Nanobody design against a Halogeometricum ArsR family transcriptional regulator

Target sequence: MSMATDIAIATDKDHADILADVVGHPAGAPTVEELDYMCPNFDAEEIRRHLSTLQRAGIVQISELESVSSPSGSPTQFVKLTNDARERLNAEGLFPQEAWQRQYTAVEKPPRIKELEALPRPQS

Starting nanobody: QVQLVESGGGSVQAGGSLRLSCAASGSTFTLLAMAWFRQAPGKGREGVAVIRDGKPIYDAVKGRFTISQDNAKNTLYLQMNSLKPEDTAMYYCAALVLVPSSLNLGIPENYAYWGQGTQVTVSS

Predicted complex (target, then binder):
């Protein structure tokens, strides 16, 4: 078992829904608010709980940009795959990125989510 | 890497039956969606039947074909009854491991893994 990545939990239904939206995001790095919109079966606390599990498993990383704040003044959190998870998902052939991007871009988005899509994103 | 191997194709008279099999290997994860597609000469691939998480969710030929899956062996079946000449086509097995809730499983471009196909020919 790699202490860095436990890829098996990526196949859980709830985790796969979240990961599809992380990978499908135009920048590959959605905010938590964008994920909450894209995953309507989860409330914000469920999204954060799942993200915490995925982060502990080495599948996602959560980053902040201090130049990008929420209305409350807190730094905006961005979610992206770790490099190790990306490599392992690709090696197992689990990663239909183009399909997930098509599904993400097909969702109708309100002005707030379009505003979030315009935010600068963390590098690497 | 996941490999899919179809078997069971062949020639049969109209009204006859065939049973297609698709053996999956090379994945340490459960294949959460599997499907049969078919392609007649000069036409695009069309969805025939889809099974997701062990449950059939689509059947293009209502009542004549039955999709089923042996979860323990990652083997997919298509029982084809009351065959007609218009069922003549190359039949393909397709699969996905990571299956977000929103993904349209009737679109062949959304599948990550494909077999080489098995020919079914139905004579009148």
């Amino acid at each position: 078992m790699s202490m860095a990545t436990d890829i098996a939990i990526a196949t859980d239904k709830d985790h796969a829904d979240i990961l599809a939206d992380v990978v499908g995001h135009p920048a590959g790095a959605p905010t938590v608010e964008e994920l909450d919109y894209m995953c309507p079966n989860f409330d914000a606390e469920e999204i954060r709980r799942h993200l915490s599990t995925l982060q502990r498993a080495g599948i996602v990383q959560i980053s902040e940009l201090e130049s990008v704040s929420s209305p409350s003044g807190s730094p905006t959190q961005f979610v992206k795959l770790t490099n190790d998870a990306r490599e392992r998902l690709n090696a197992e052939g689990l990663f239909p990125q183009e399909a997930w991007q098509r599904q993400y871009t097909a969702v109708e988005k309100p002005p707030r989510i379009k505003e979030l899509e315009a935010l600068p994103r963390p590098q690497s | 890497q996941v490999q899919l191997v179809e078997s069971g194709g062949g020639s049969v008279q109209a009204g006859g039956s065939l049973r297609l099999s698709c053996a999956a290997s090379g994945s340490t994860f459960t294949l959460l969606a599997m499907a049969w597609f078919r392609q007649a000469p000069g036409k695009g691939r069309e969805g025939v039947a889809v099974i997701r998480d062990g449950k059939p969710i689509y059947d293009a030929v209502k009542g004549r074909f039955t999709i089923s899956q042996d979860n323990a062996k990652n083997t997919l079946y298509l029982q084809m009854n009351s065959l007609k000449p218009e069922d003549t086509a190359m039949y393909y097995c397709a699969a996905l491991v990571l299956v977000p809730s929103s993904l349209n499983l009737g679109i062949p471009e959304n599948y990550a893994y494909w077999g080489q196909g098995t020919q079914v020919t139905v004579s009148s």

The starting nanobody sits on a largely helical site. Its CDR1 lies near the target's I7, T11 and E92, while CDR3 runs past D17 and A20 to the target's G93, L94, W100 and Q103. Numbering is sequential along each chain, with no antibody scheme applied. All structures and outcomes here are computed predictions, and none has been measured. Mutated positions always belong to the nanobody, and the starting design serves as the first lead.

1. The first candidate changes P to I at position 100, where the CDR3 proline rests against the target's A20 and W100. The mutation is predicted to diminish binding, and the model finds no reliable placement for the nanobody. Proline probably helps by stiffening the loop as well as by filling space.

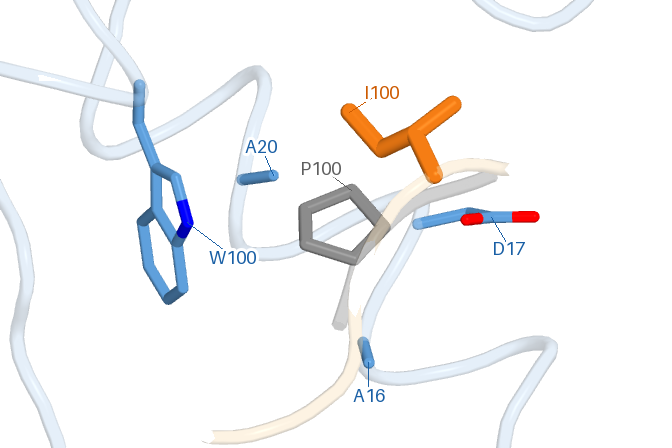
P to I at position 100, overlaid on the earlier pose near target A20 and W100, with the old side chain gray, the new one orange and target residues blue. Only one of the repeated predictions is pictured each time, with dashes for its possible hydrogen bonds; only those that persist from model to model count as bonds in the text.

2. L to T at position 98 replaces a CDR3 leucine lying against the target's A10, T11 and L94. The modelled interaction gets weaker and the pose becomes uncertain. Threonine is shorter and more polar, so it likely covers this hydrophobic patch poorly.

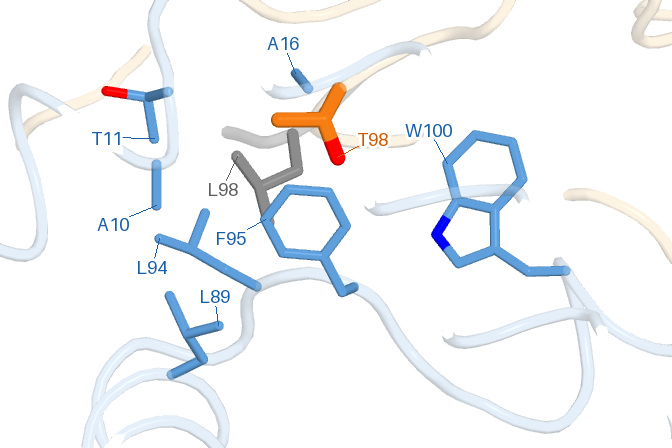
L to T at position 98, with target A10, T11 and L94.

3. This candidate combines V to R at position 97, L to F at 98 and S to G at 102. The valine and leucine both touch target L94, and the serine's backbone hydrogen-bonds to target Q103. By the model, it is less likely to bind, with no dependable pose. Charge or bulk beside L94 could be responsible, as could a floppier loop.

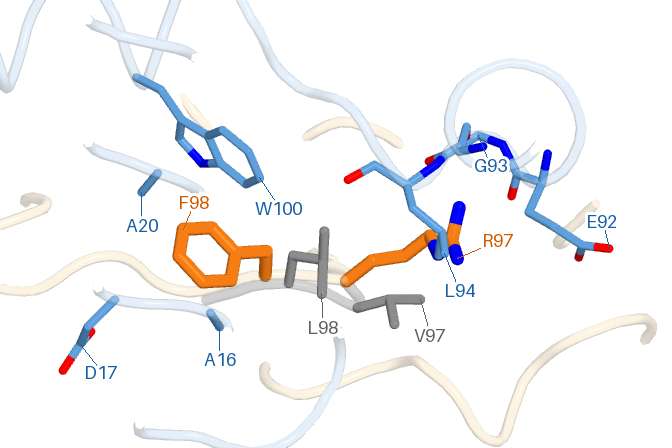
V to R at position 97 and L to F at 98, overlaid on the earlier pose near target G93, L94 and W100.

4. Next come T to D at position 28, L to F at 98 and V to R at 99. The threonine grazes target E92, the valine brushes target A16 and D17, and the leucine sits in its hydrophobic patch. Predicted binding diminishes, and no clear pose emerges. Aspartate may repel E92, though its effect cannot be separated from the others.

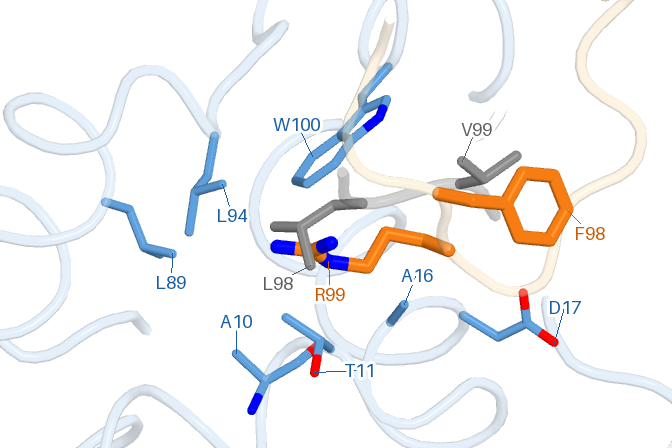
L to F at position 98 and V to R at 99, overlaid on the earlier pose near target A16, D17 and L94.

5. Here L to F at position 98 accompanies D to E at 53 and S to F at 101. The CDR2 aspartate has no lasting contact, whereas the serine hydrogen-bonds to target D17 through both backbone and side chain. The modelled interaction weakens, leaving the placement unresolved. Losing the hydroxyl beside D17 is one plausible cause, and crowding at 98 is another.

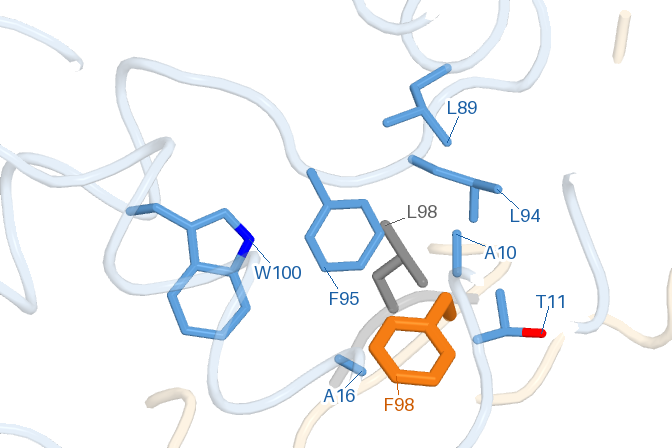
L to F at position 98, with target T11, L94 and F95.

6. The mutations are G to S at position 26, F to A at 29 and N to S at 110. The glycine skims target E92, the phenylalanine covers target I7, A8, T11, E92 and L94, and the asparagine touches target A99 and hydrogen-bonds to target R102. This candidate is less likely to bind, and the model cannot place it reliably. Smaller side chains at 29 and 110 probably give up useful contact.

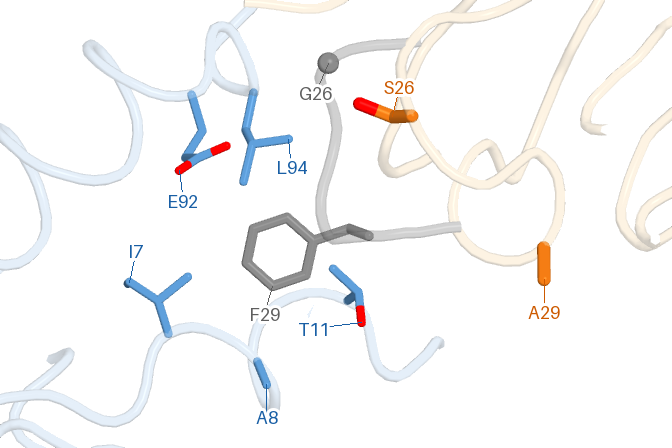
G to S at position 26 and F to A at 29, overlaid on the earlier pose near target I7, T11 and E92.

7. Y to E at position 113 replaces a tyrosine that lies on target G93 and hydrogen-bonds to the backbone of that residue and its neighbours E92 and L94. Binding is predicted to diminish, with the pose in doubt. Glutamate lacks a flat ring and brings negative charge near E92, and either difference could matter.

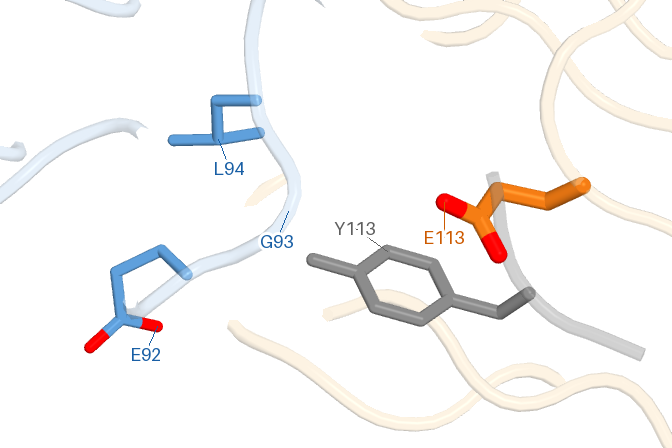
Y to E at position 113, with target E92, G93 and L94.

8. This candidate carries F to L at position 29, S to R at 102 and Y to F at 113. The old residues respectively cover the patch around target I7, bond to target Q103 and hold the target backbone around G93. Together the mutations are predicted to boost binding, and this becomes the current lead. Nanobody L29 keeps contact with target I7 and L94, while F113 stays on G93 without the hydrogen bonds. The new arginine forms a salt bridge with target D21 and touches target V107, which may outweigh those losses.

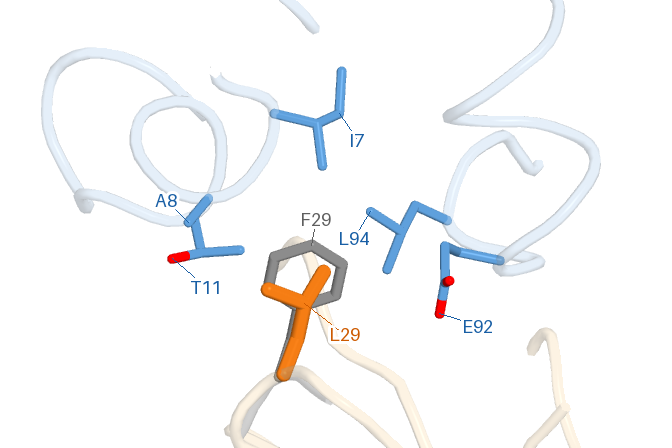
F to L at position 29, with target I7, T11 and L94.

9. The current lead receives L to F at position 98, P to R at 100 and N to S at 104. The leucine now touches target A16, L94 and W100, the proline still meets target A20 and W100, and the asparagine grazes target Q103. The modelled interaction gets much weaker, with no trustworthy pose. Enlarging both 98 and 100 may overcrowd the hydrophobic centre.

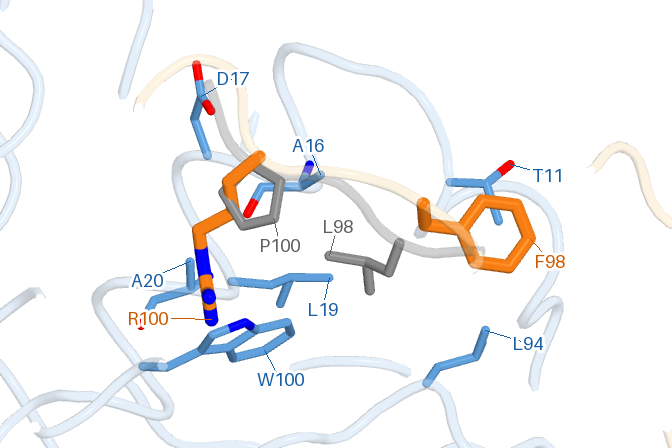
L to F at position 98 and P to R at 100, overlaid on the earlier pose near target A20, L94 and W100.

10. L to S at position 32 joins V to M at 97 and E to Q at 109. The valine rests on target T11 and L94, the leucine just reaches T11, and the glutamate brushes target A99 and R102. By the model, binding becomes far less likely, and the nanobody has no settled position. The old contacts do little to explain so large a drop.

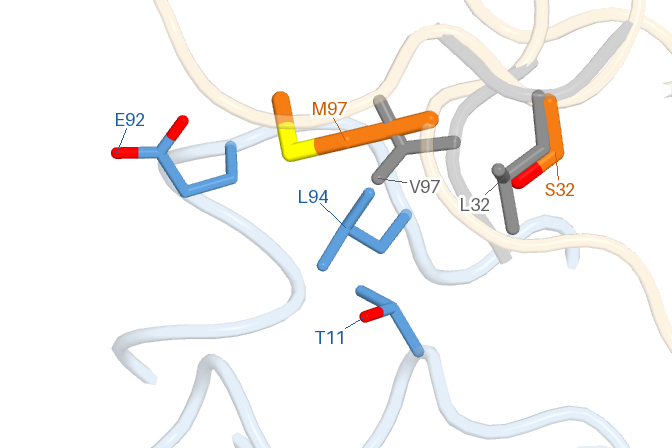
L to S at position 32 and V to M at 97, overlaid on the earlier pose near target T11 and L94.

11. This candidate has T to K at position 28, N to L at 110 and F to Q at 113. The threonine makes no persistent contact, the asparagine meets target A99 and R102, and the phenylalanine lies on target G93. Predicted binding diminishes and the pose is unclear. Removing the ring at 113 may contribute, consistent with candidate 7.

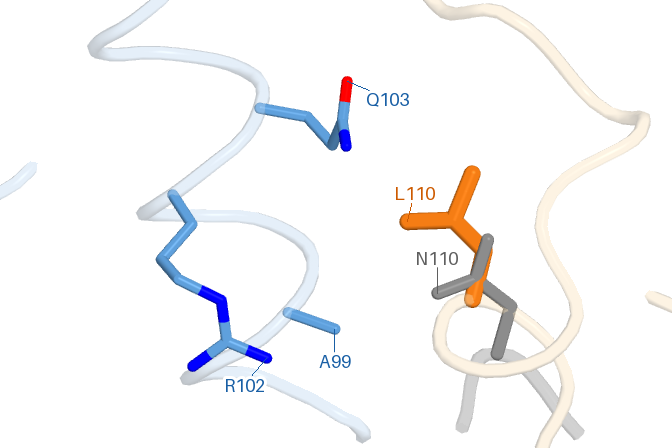
N to L at position 110, with target A99, R102 and Q103.

12. Within CDR3, the mutations are V to A at position 97, P to V at 100 and L to M at 103. The old residues respectively touch target T11 and L94, target A20 and W100, and target Q103. The combination is predicted to diminish binding sharply, and it yields no reliable pose. Although all remain hydrophobic, the replacements may disturb the loop's shape, particularly by removing the proline.

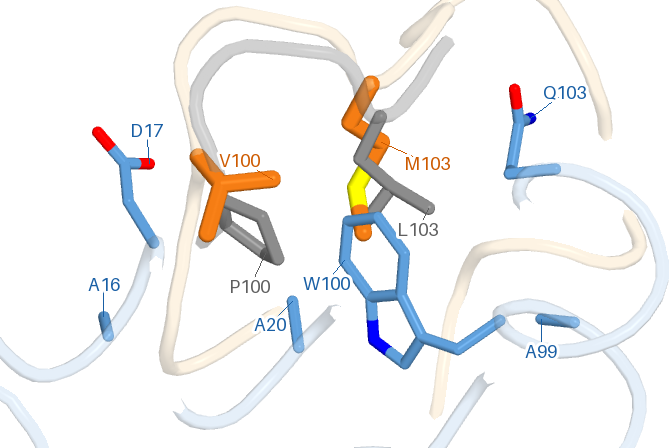
P to V at position 100 and L to M at 103, with target A20, W100 and Q103.

13. L to P at position 32 comes with L to F at 98 and F to Y at 113. The first leucine grazes target T11, the second sits among target A16, L94 and W100, and the phenylalanine covers target G93. The modelled interaction is far weaker and its geometry uncertain. Proline could distort CDR1, and every candidate with phenylalanine at 98 has lost ground, though that mutation never appears alone.

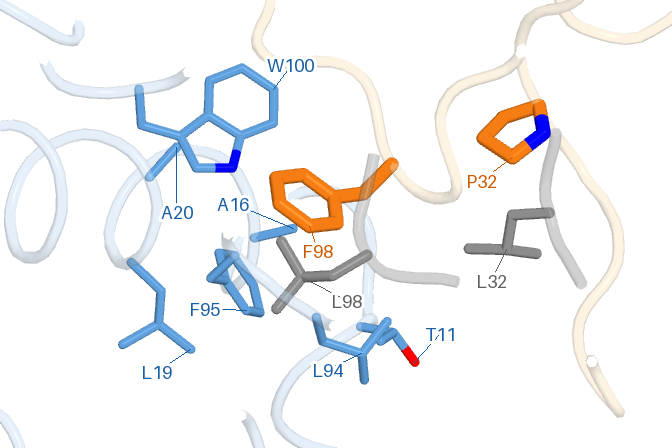
L to P at position 32 and L to F at 98, with target T11, A16, L94 and W100.

14. R to F at position 102 replaces the arginine that pairs with target D21 and touches target V107. This is predicted to boost binding greatly, and the candidate becomes the current lead. The pose shifts, with the ring settling among the target's G24, M38, W100, Q103 and Y104. Nanobody S101 releases target D17, which now forms a salt bridge with nanobody R52. Nanobody L29 gains target T11 and E92, while L98 leaves target W100. Burying the ring in a largely nonpolar pocket appears to be worth more than the arginine's charge pair.

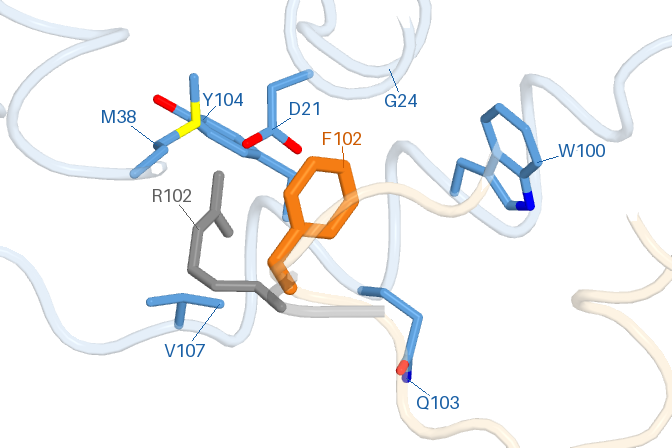
R to F at position 102, with the old binder overlaid on the new pose near target G24, M38, W100 and Y104.

15. The mutations here are L to R at position 32, N to F at 110 and F to Y at 113. The leucine skims target A16 and D17, the asparagine lies against target W100 and Q103, and the phenylalanine rests on target G93. By the model, this candidate is more likely to bind, and it takes over as the current lead. Nanobody R32 forms a salt bridge with target D17 and hydrogen-bonds to the backbone of target K13. F110 keeps a backbone bond to target W100 and extends the packing to A99, while Y113 bonds to the backbone of target E92. Nanobody L29 loses target I7 and T11, but L96 gains target W100 and A112 gains target F95. Better charge pairing and broader packing may both help, though no mutation is isolated.

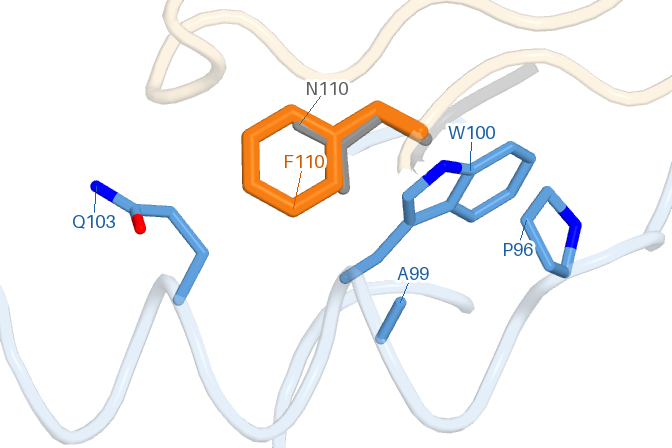
N to F at position 110, with target A99, W100 and Q103.

Candidate 15 is the best overall, with a confidently modelled interface and far stronger predicted binding than the start. It retains L29, R32, F102 and F110 as mutations, with position 113 back to tyrosine.

Final nanobody: QVQLVESGGGSVQAGGSLRLSCAASGSTLTLRAMAWFRQAPGKGREGVAVIRDGKPIYDAVKGRFTISQDNAKNTLYLQMNSLKPEDTAMYYCAALVLVPSFLNLGIPEFYAYWGQGTQVTVSS

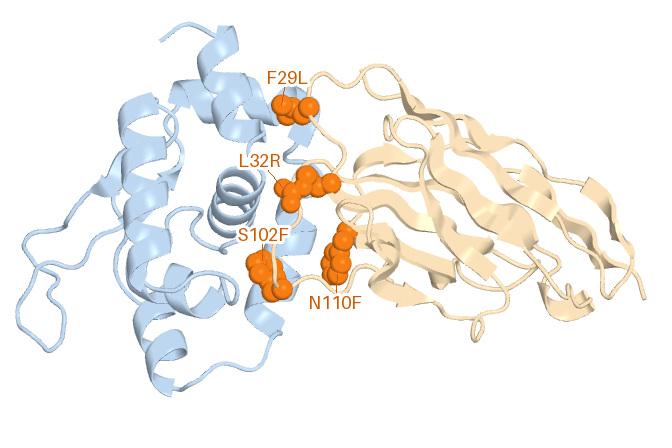
The final complex, with the target pale blue, the nanobody pale orange and side chains that differ from the start as orange spheres.

The predictions favor a hydrophobic CDR3 centred on the target's W100. The clearest preference is phenylalanine at nanobody position 102, in the pocket by target M38 and Y104. Single mutations also support keeping nanobody L98 and P100, which end up against target A20, and tyrosine over glutamate at 113. Evidence from combined mutations favors leucine at 29, arginine at 32 and phenylalanine at 110. Around this core, the target's acidic residues take polar partners: D17 pairs with nanobody R32 and R52, D21 with S101, and E92 with T28 and Y113.

The predictions argue against replacing the proline at 100, putting threonine at 98 or losing the aromatic ring at 113. Phenylalanine at 98 and substitutions at 97 also look unpromising, although they appear only alongside other mutations.